# Reshaping a nanobody against a bacterial monooxygenase

The surface this nanobody covered ran across helices, an adjoining loop and a strand of an antibiotic biosynthesis monooxygenase from a Rhodospirillaceae bacterium. The binder's CDR3 loop lay mainly against the helices, and its CDR2 loop reached toward the target's loop.

Target sequence: MAIAVTLELKTQPGKGGELVGALKGMLGDTRARQGAQKIEMVVNQDDSDHIVVYEIWDTKEDHQAYMGWRQERGDLDALGGLVAEPPKVTYYDIADPG

Starting nanobody: QVQLVESGGGSVQAGGSLRLSCAASGSISSFKVVGWFRQAPGKEREGVAALWTARGLTYYADSVKGRFTVSLDNAKNTVYLQMNSLKPEDTALYYCAAAKRLPLDWTVPGYYDYWGQGTQVTVSA

Computed backbone of the complex, before any changes:
């Protein structure tokens, strides 16, 4: 049964656009990963430094394998330079798939 | 090459405090994240707190937020976990772990490259 995942990022003041640009360069590979179903990046209309990537995956294990792959490559280190607080990953059961 | 050694565990009554230390044999600042995990008997290892070494940013499990504080002393090559208002549910073997590359999900043990042997914390009612 598919799951939802959110990656919440809050950037240093004025760095939101830069983070969005960096993530755009990465999400094509994300969408190609085993188990990735839907990947959308959204920006809070009231705070351009607050970004959420909303994702649907086949399994939690598929998402964890993907994140391990990103970590092993070192792809995520540049994102760390832009955030004001630690990124937050949350896994959800889908209560109403629509 | 890096060895992580935990200390400071012990027994305490509910409401008490303990401070755990994680000493590194090499430069602890060469890691992106240092974290504390715990494992109670029959349970999976779970993330407790973590610190991003370059920025000093901290992460906490909801169950310990406001009670535990993680900190880094670069001069001593040591990460601390200050545990206040301890509860029986905090009883576990506590591990220090370190990652060379930034893991966006700090709670996953598999993302950490180095582990200590653990120090026991027991909280009696």
């Amino acid at each position: 049964m598919a799951i939802a995942v959110t990656l919440e990022l809050k950037t240093q003041p004025g760095k939101g656009g830069e983070l969005v640009g960096a993530l755009k360069g990465m999400l094509g590979d994300t969408r190609a990963r085993q188990g990735a179903q839907k990947i959308e990046m959204v920006v809070n209309q009231d705070d351009s430094d607050h970004i959420v990537v909303y994702e649907i995956w086949d399994t939690k294990e598929d998402h964890q394998a993907y994140m391990g792959w990103r970590q092993e490559r070192g792809d995520l280190d540049a994102l760390g330079g832009l955030v004001a607080e630690p990124p937050k990953v949350t896994y959800y059961d889908i209560a109403d798939p629509g | 090459q890096v060895q992580l050694v935990e200390s400071g565990g012990g027994s305490v009554q509910a409401g008490g405090s303990l401070r755990l230390s994680c000493a590194a044999s090499g430069s602890i600042s060469s890691f992106k994240v240092v974290g504390w995990f715990r494992q109670a008997p029959g349970k999976e290892r779970e993330g407790v707190a973590a610190l991003w070494t370059a920025r000093g940013l901290t992460y906490y499990a909801d169950s310990v937020k406001g009670r535990f504080t993680v900190s880094l002393d670069n001069a001593k090559n040591t990460v601390y976990l200050q545990m206040n208002s301890l509860k029986p549910e905090d009883t576990a073997l506590y591990y220090c772990a370190a990652a060379k590359r930034l893991p966006l999900d700090w709670t996953v043990p598999g993302y950490y490259d180095y582990w200590g042997q653990g120090t026991q914390v027991t909280v009696s009612a």

All structures here were computer models, and every outcome was predicted from them rather than measured. Residues are numbered sequentially along each chain, not by an antibody scheme. Each round made its swaps on the parent sequence, meaning the best design up to that point.

## Round 1: W106S and G110E

The binder's W106 and G110, both in CDR3, had no lasting contact with the target. Next to the parent sequence, the variant with W106S and G110E was predicted to bind far better, and both swaps were kept.

S106 only grazed target P86, and E110 stayed clear. Elsewhere, binder W52 gained contact with target P86, binder L57 met target V83, and framework residue D62 formed a salt bridge with target K88. The swaps may have helped the nanobody settle, but neither could be credited alone.

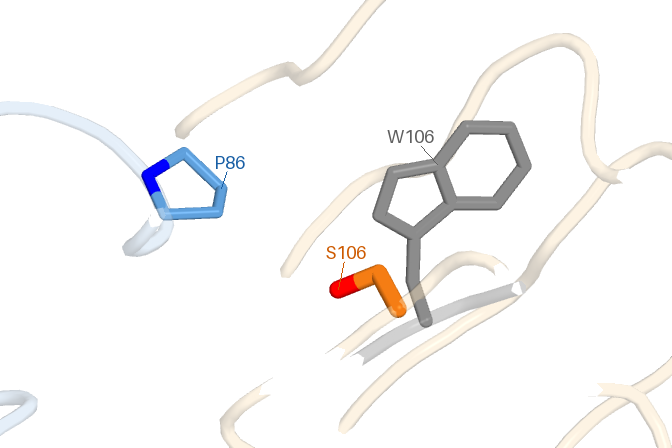
W106S near target P86, with the old side chain gray, the new one orange and target residues blue. The close-ups each come from a single predicted structure, whose polar contacts are dashed; a bond that most other predictions lack is treated as absent in the text.

## Round 2: Y111F

In CDR3, Y111 rested on the target's helical M67, G68 and Q71. It also hydrogen-bonded to the backbone of Q64 and, through its own backbone, to Q71. All told, the Y111F variant bound more strongly in the prediction and became the parent sequence.

F111 lost the Q64 bond but kept the rest. Binder L102 gained target L76, while binder L104 lost target P87. Burying a hydroxyl means stripping away its water, a cost the bond may not have repaid.

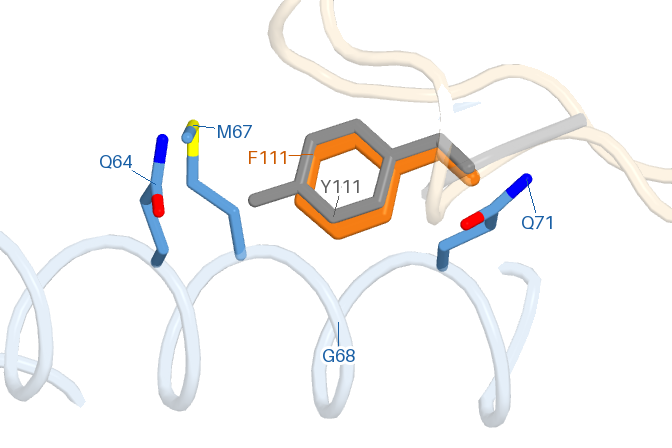
Y111F beside target Q64, M67, G68 and Q71.

## Round 3: L57Y

L57 in CDR2 lay along the target's loop from V83 to P86. The computed verdict on L57Y was a probable loss in affinity, so leucine stayed.

Y57 covered the same stretch and added hydrogen bonds to target Q12 and the V83 backbone. However, binder R55 lost its own bond to that backbone. The larger ring may have disturbed its neighbor, offsetting what it added.

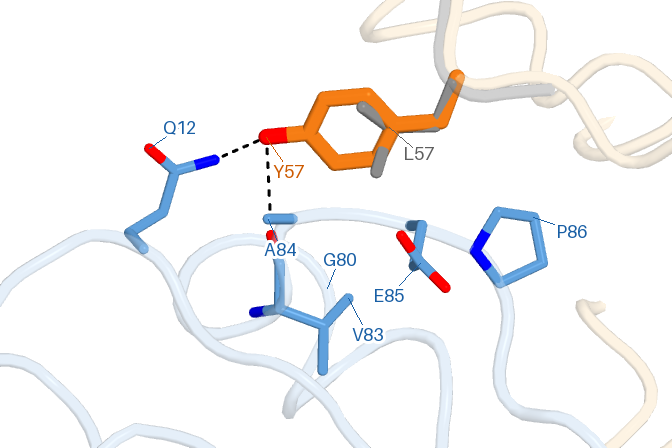
L57Y with target Q12, G80 and V83 through P86.

## Round 4: F111I

The binder's F111 lay against target M67, G68 and Q71. After F111I, the binder was expected to show a large loss in affinity relative to the parent sequence, and the swap was dropped.

I111 kept its hold on Q71, backbone bond included, but lost M67 and G68. Glycine leaves a flat patch on a helix, which a ring probably covered better than a branched side chain could.

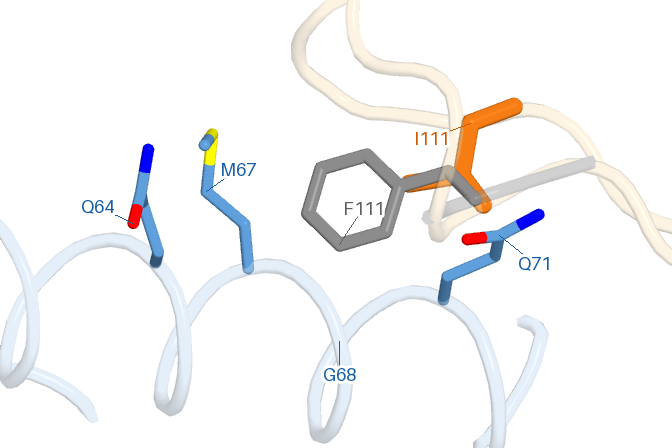
F111I beside target Q64, M67, G68 and Q71.

## Round 5: F111N

This round put a small polar amide in place of the ring that covered target M67, G68 and Q71. Next to the parent sequence, the F111N variant was predicted to bind worse, and F111 remained.

N111 retained only the backbone bond to Q71, again suggesting that the ring's coverage mattered. The contacts did not explain why asparagine suffered less than isoleucine.

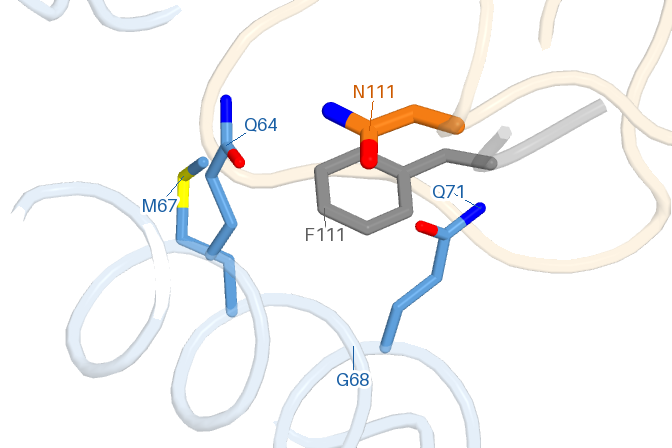
F111N beside target Q64, M67, G68 and Q71.

## Round 6: L104W

L104 in CDR3 touched target L7, on a strand, and the helical M67 and L76. All told, the L104W variant bound far more strongly in the model and became the parent sequence.

W104 held those partners and also reached M26, R70, D75 and L79. Binder V108 and F111 gained contact with target Q64, while binder D105 lost target M67. The broad indole ring probably filled a largely hydrophobic pocket that leucine had left partly empty.

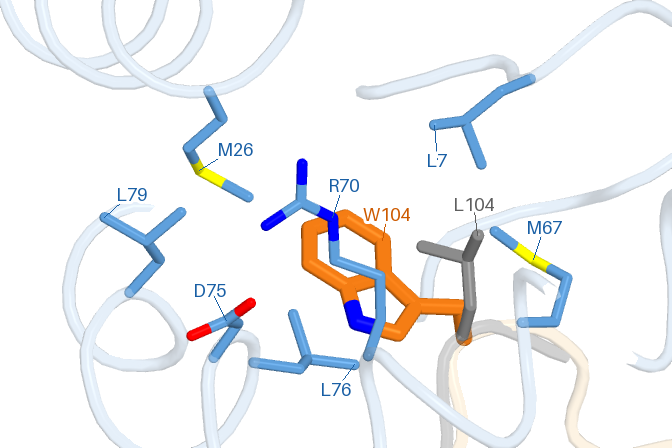
L104W among target L7, M26, M67, R70, D75, L76 and L79.

## Round 7: P103D

The binder's P103, next to the new tryptophan, only brushed target Q71 and L76. The prediction for P103D pointed to a large loss in affinity, so proline stayed.

D103 leaned on Q71, and binder K32 gained a salt bridge to target D77. But the backbone bonds from binder R101 to Q71 and binder L102 to D77 disappeared, as did binder L57's contact with target P86. Proline restricts its backbone, so it may have been holding CDR3 in shape.

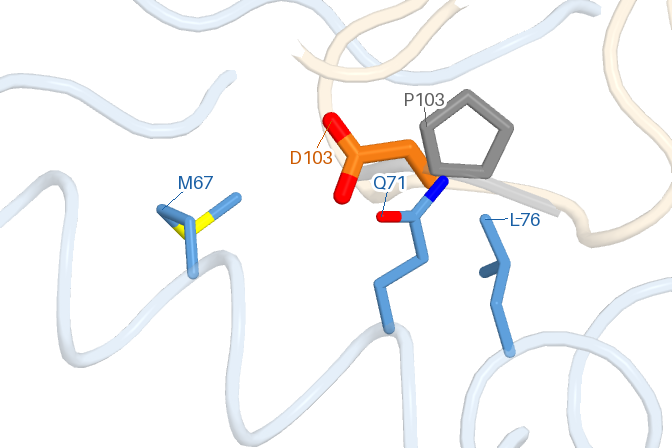
P103D near target M67, Q71 and L76.

## Round 8: P103N and F111W

Binder P103 skimmed target Q71 and L76, while binder F111 covered Q64, M67, G68 and Q71. After P103N and F111W, the binder was expected to lose much affinity relative to the parent sequence, and neither swap was kept.

Both new residues kept the old partners. Binder W104 traded target L79 for P87, binder V108 lost target Q64, and binder R101 gained a salt bridge to target D77. Losing proline again was a plausible cause, but the bulkier ring could also have contributed.

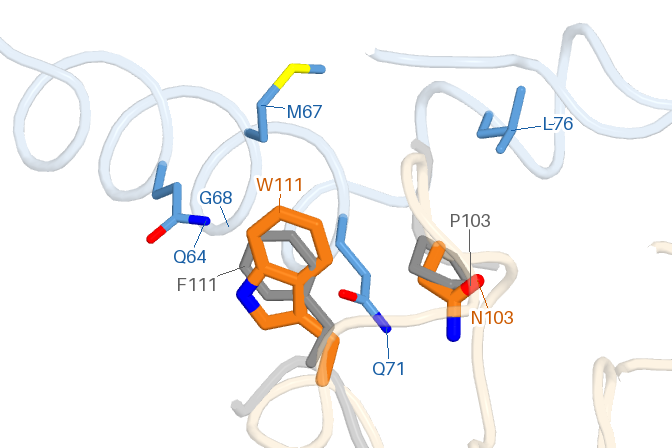
F111W and P103N with target Q64, M67, G68, Q71 and L76.

## Round 9: T58K

T58 in CDR2 made only glancing contact with target P86. Next to the parent sequence, the T58K variant was predicted to bind about equally well, and it was not adopted.

K58 touched P86 just as lightly. Its added charge apparently found no partner at this edge of the interface.

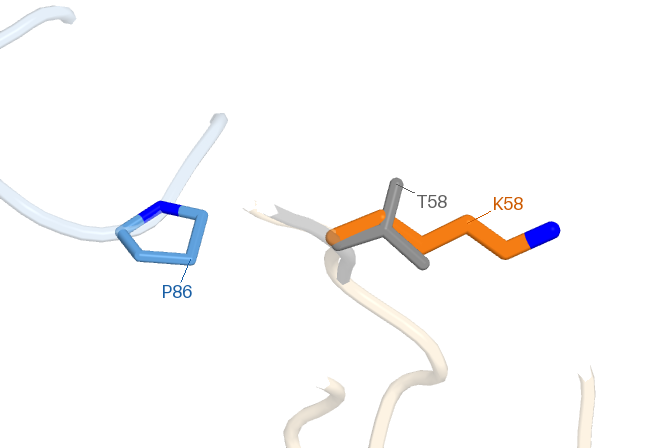
T58K near target P86.

## Round 10: D105L

D105 in CDR3 rested against V89 on a target strand. All told, the D105L variant bound far more weakly in the prediction and was set aside.

L105 touched V89 and M67, and binder L102 gained M67 and Q71, but the whole nanobody shifted. Binder D62 lost its salt bridge to target K88, binder R101 its bond to Q71, and binder W52 its contact with L76. Binder K65 also came close to target K10, another positive charge. The local hydrophobic gain probably came at the expense of the overall fit.

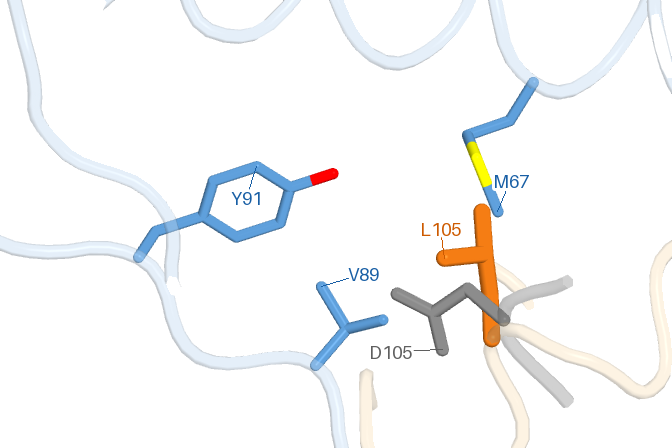
D105L near target M67, V89 and Y91.

## Round 11: V108L

V108 in CDR3 sat against target Q64. The computed reading of V108L was a likely loss in affinity, so valine stayed.

L108 touched the same glutamine and nothing new. The contacts offered no explanation for the decline.

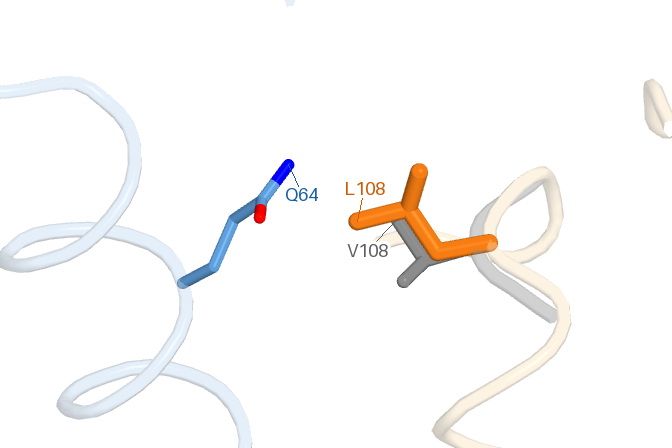
V108L beside target Q64.

## Round 12: L102Q

L102 in CDR3 lay against target L76 and D77, with its backbone hydrogen-bonded to D77. After L102Q, the binder was expected to show a large loss in affinity relative to the parent sequence, and leucine was retained.

Q102 preserved all these contacts, so the difference probably lay in their quality. A polar amide is a poorer match than leucine for the greasy side chain of L76.

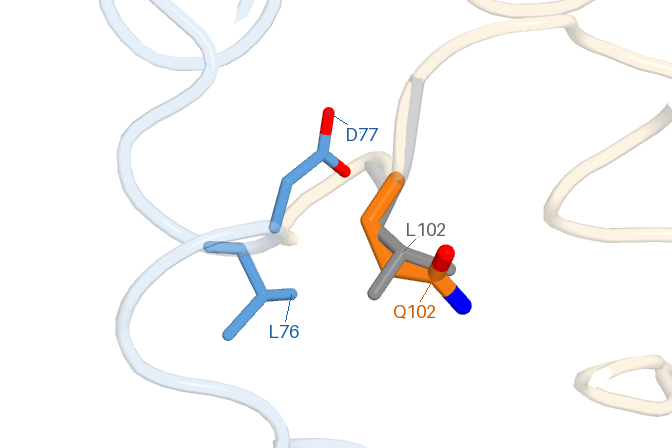
L102Q against target L76 and D77.

## Round 13: R101M

R101 in CDR3 touched target Q71 and E72, and its backbone bonded to Q71. Next to the parent sequence, the R101M variant was predicted to bind about as well, so the parent was unchanged.

M101 kept both interactions with Q71 but lost E72, while binder K32 formed a salt bridge with target D77. Arginine's charge seemed dispensable, though the new bridge may have compensated.

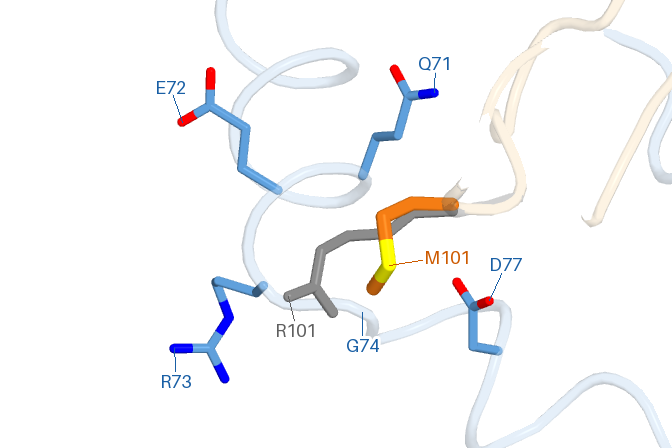
R101M near target Q71 through G74 and D77.

## Round 14: T53I and D105Q

T53 in CDR2 had no persistent partner on the target, and binder D105 touched target V89. All told, the variant with T53I and D105Q bound no differently in the model, and neither swap went forward.

I53 also stayed clear. Q105 touched M67, V89 and Y91 and hydrogen-bonded to Y91. Binder W104 gained target P87, while binder V108 lost target Q64. Position 105 appeared to tolerate another polar residue, although T53I could have masked an effect.

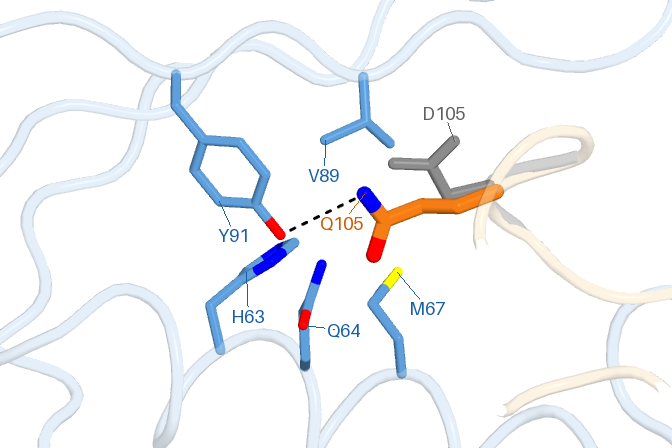
D105Q near target H63, Q64, M67, V89 and Y91.

## Round 15: W104E and D105Y

Binder W104 occupied the pocket around target L7, M26, M67, L76 and L79, and binder D105 adjoined target V89. The forecast for W104E with D105Y was a large loss in affinity, and both swaps were discarded.

The model could not place this variant reliably, so no new contacts could be read. Putting a charge into a hydrophobic pocket was a likely cause, but the tyrosine's share was unknown.

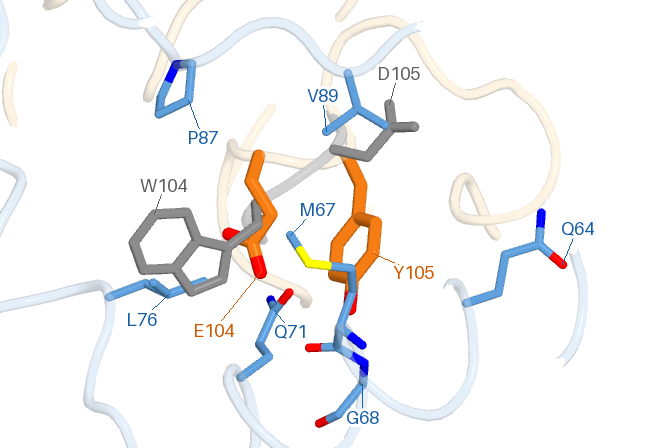
W104E and D105Y with target Q64, M67, G68, Q71, L76, P87 and V89.

## Round 16: R101Q and L102Y

Binder R101 met target Q71 and E72, and binder L102 met L76 and D77, each making a backbone hydrogen bond. After R101Q and L102Y, the binder was expected to fall far below the parent sequence in affinity, so both were dropped.

Q101 kept only its backbone bond to Q71. Y102 still touched L76 and D77 but lost the bond to D77, which formed a salt bridge with binder K32. Given round 12, position 102 was a reasonable suspect, though this pair did not isolate it.

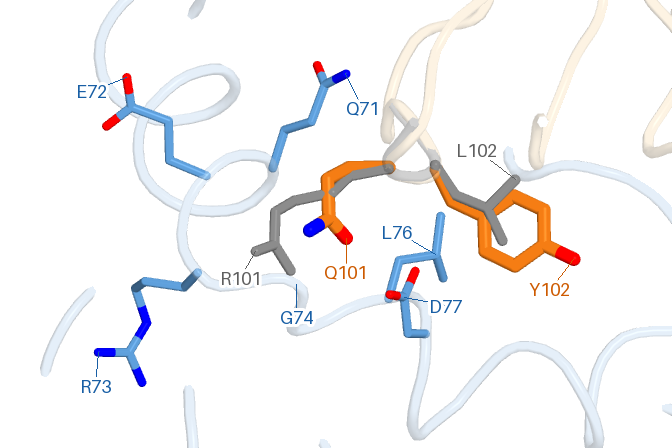
R101Q and L102Y near target Q71 through G74, L76 and D77.

## Round 17: Y59F

The binder's Y59, in CDR2, rested on target P86 and K88. Next to the parent sequence, the Y59F variant was predicted to bind about equally well, and tyrosine stayed.

F59 kept both contacts, suggesting that the hydroxyl contributed little.

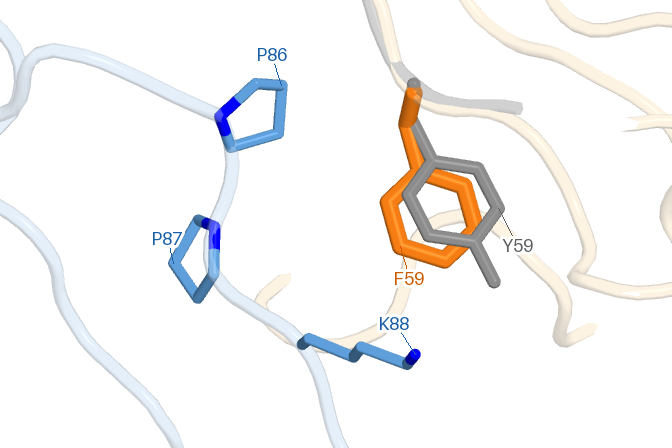
Y59F beside target P86, P87 and K88.

## Round 18: D105F and F111D

Binder D105 touched target V89, and binder F111 spanned Q64, M67, G68 and Q71. All told, the variant with D105F and F111D bound far more weakly in the prediction and was not kept.

F105 reached Y91 as well as V89, but D111 held only Q71, and binder V108 lost target Q64. Both swaps echoed earlier setbacks, a hydrophobic residue at 105 and no ring at 111, so either could have been responsible.

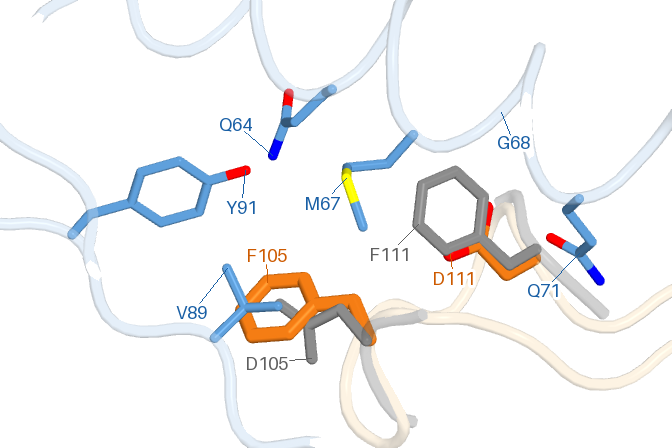
F111D and D105F with target Q64, M67, G68, Q71, V89 and Y91.

## The resulting design

The best design was the parent sequence from round 6, carrying L104W, W106S, G110E and Y111F. It was predicted to bind far better than the starting nanobody, with a confidently modeled interface.

Final sequence: QVQLVESGGGSVQAGGSLRLSCAASGSISSFKVVGWFRQAPGKEREGVAALWTARGLTYYADSVKGRFTVSLDNAKNTVYLQMNSLKPEDTALYYCAAAKRLPWDSTVPEFYDYWGQGTQVTVSA

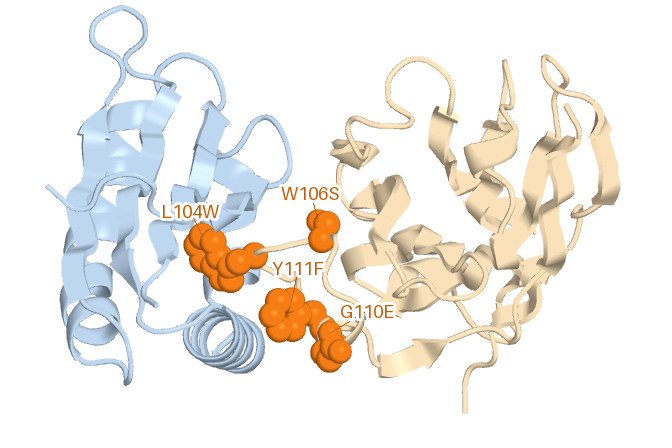
The final complex, with the target pale blue, the binder pale orange and the side chains that differ from the start as orange spheres.

## What this target wants from a binder

The predictions favored a hydrophobic CDR3 core: tryptophan at 104 in the pocket around target L7, M26, M67, L76 and L79, phenylalanine at 111 across M67, G68 and Q71, and leucine at 102 against L76. They also favored proline at 103, probably for loop shape, valine at 108, a polar residue at 105, and S106 with E110, which were tested only together.

Beyond that core, the best model had binder W52, R55, L57 and Y59 along target G80 to K88, with binder D62 bridging to K88. Leucine was preferred to tyrosine at 57, while K58, F59 and M101 made little predicted difference.

The predictions argued against polar or charged residues in the core, removing the ring at 111, and leucine at 105. New contacts were a poor trade when they came with the loss of established ones, particularly the binder's backbone bonds to target Q71 and D77.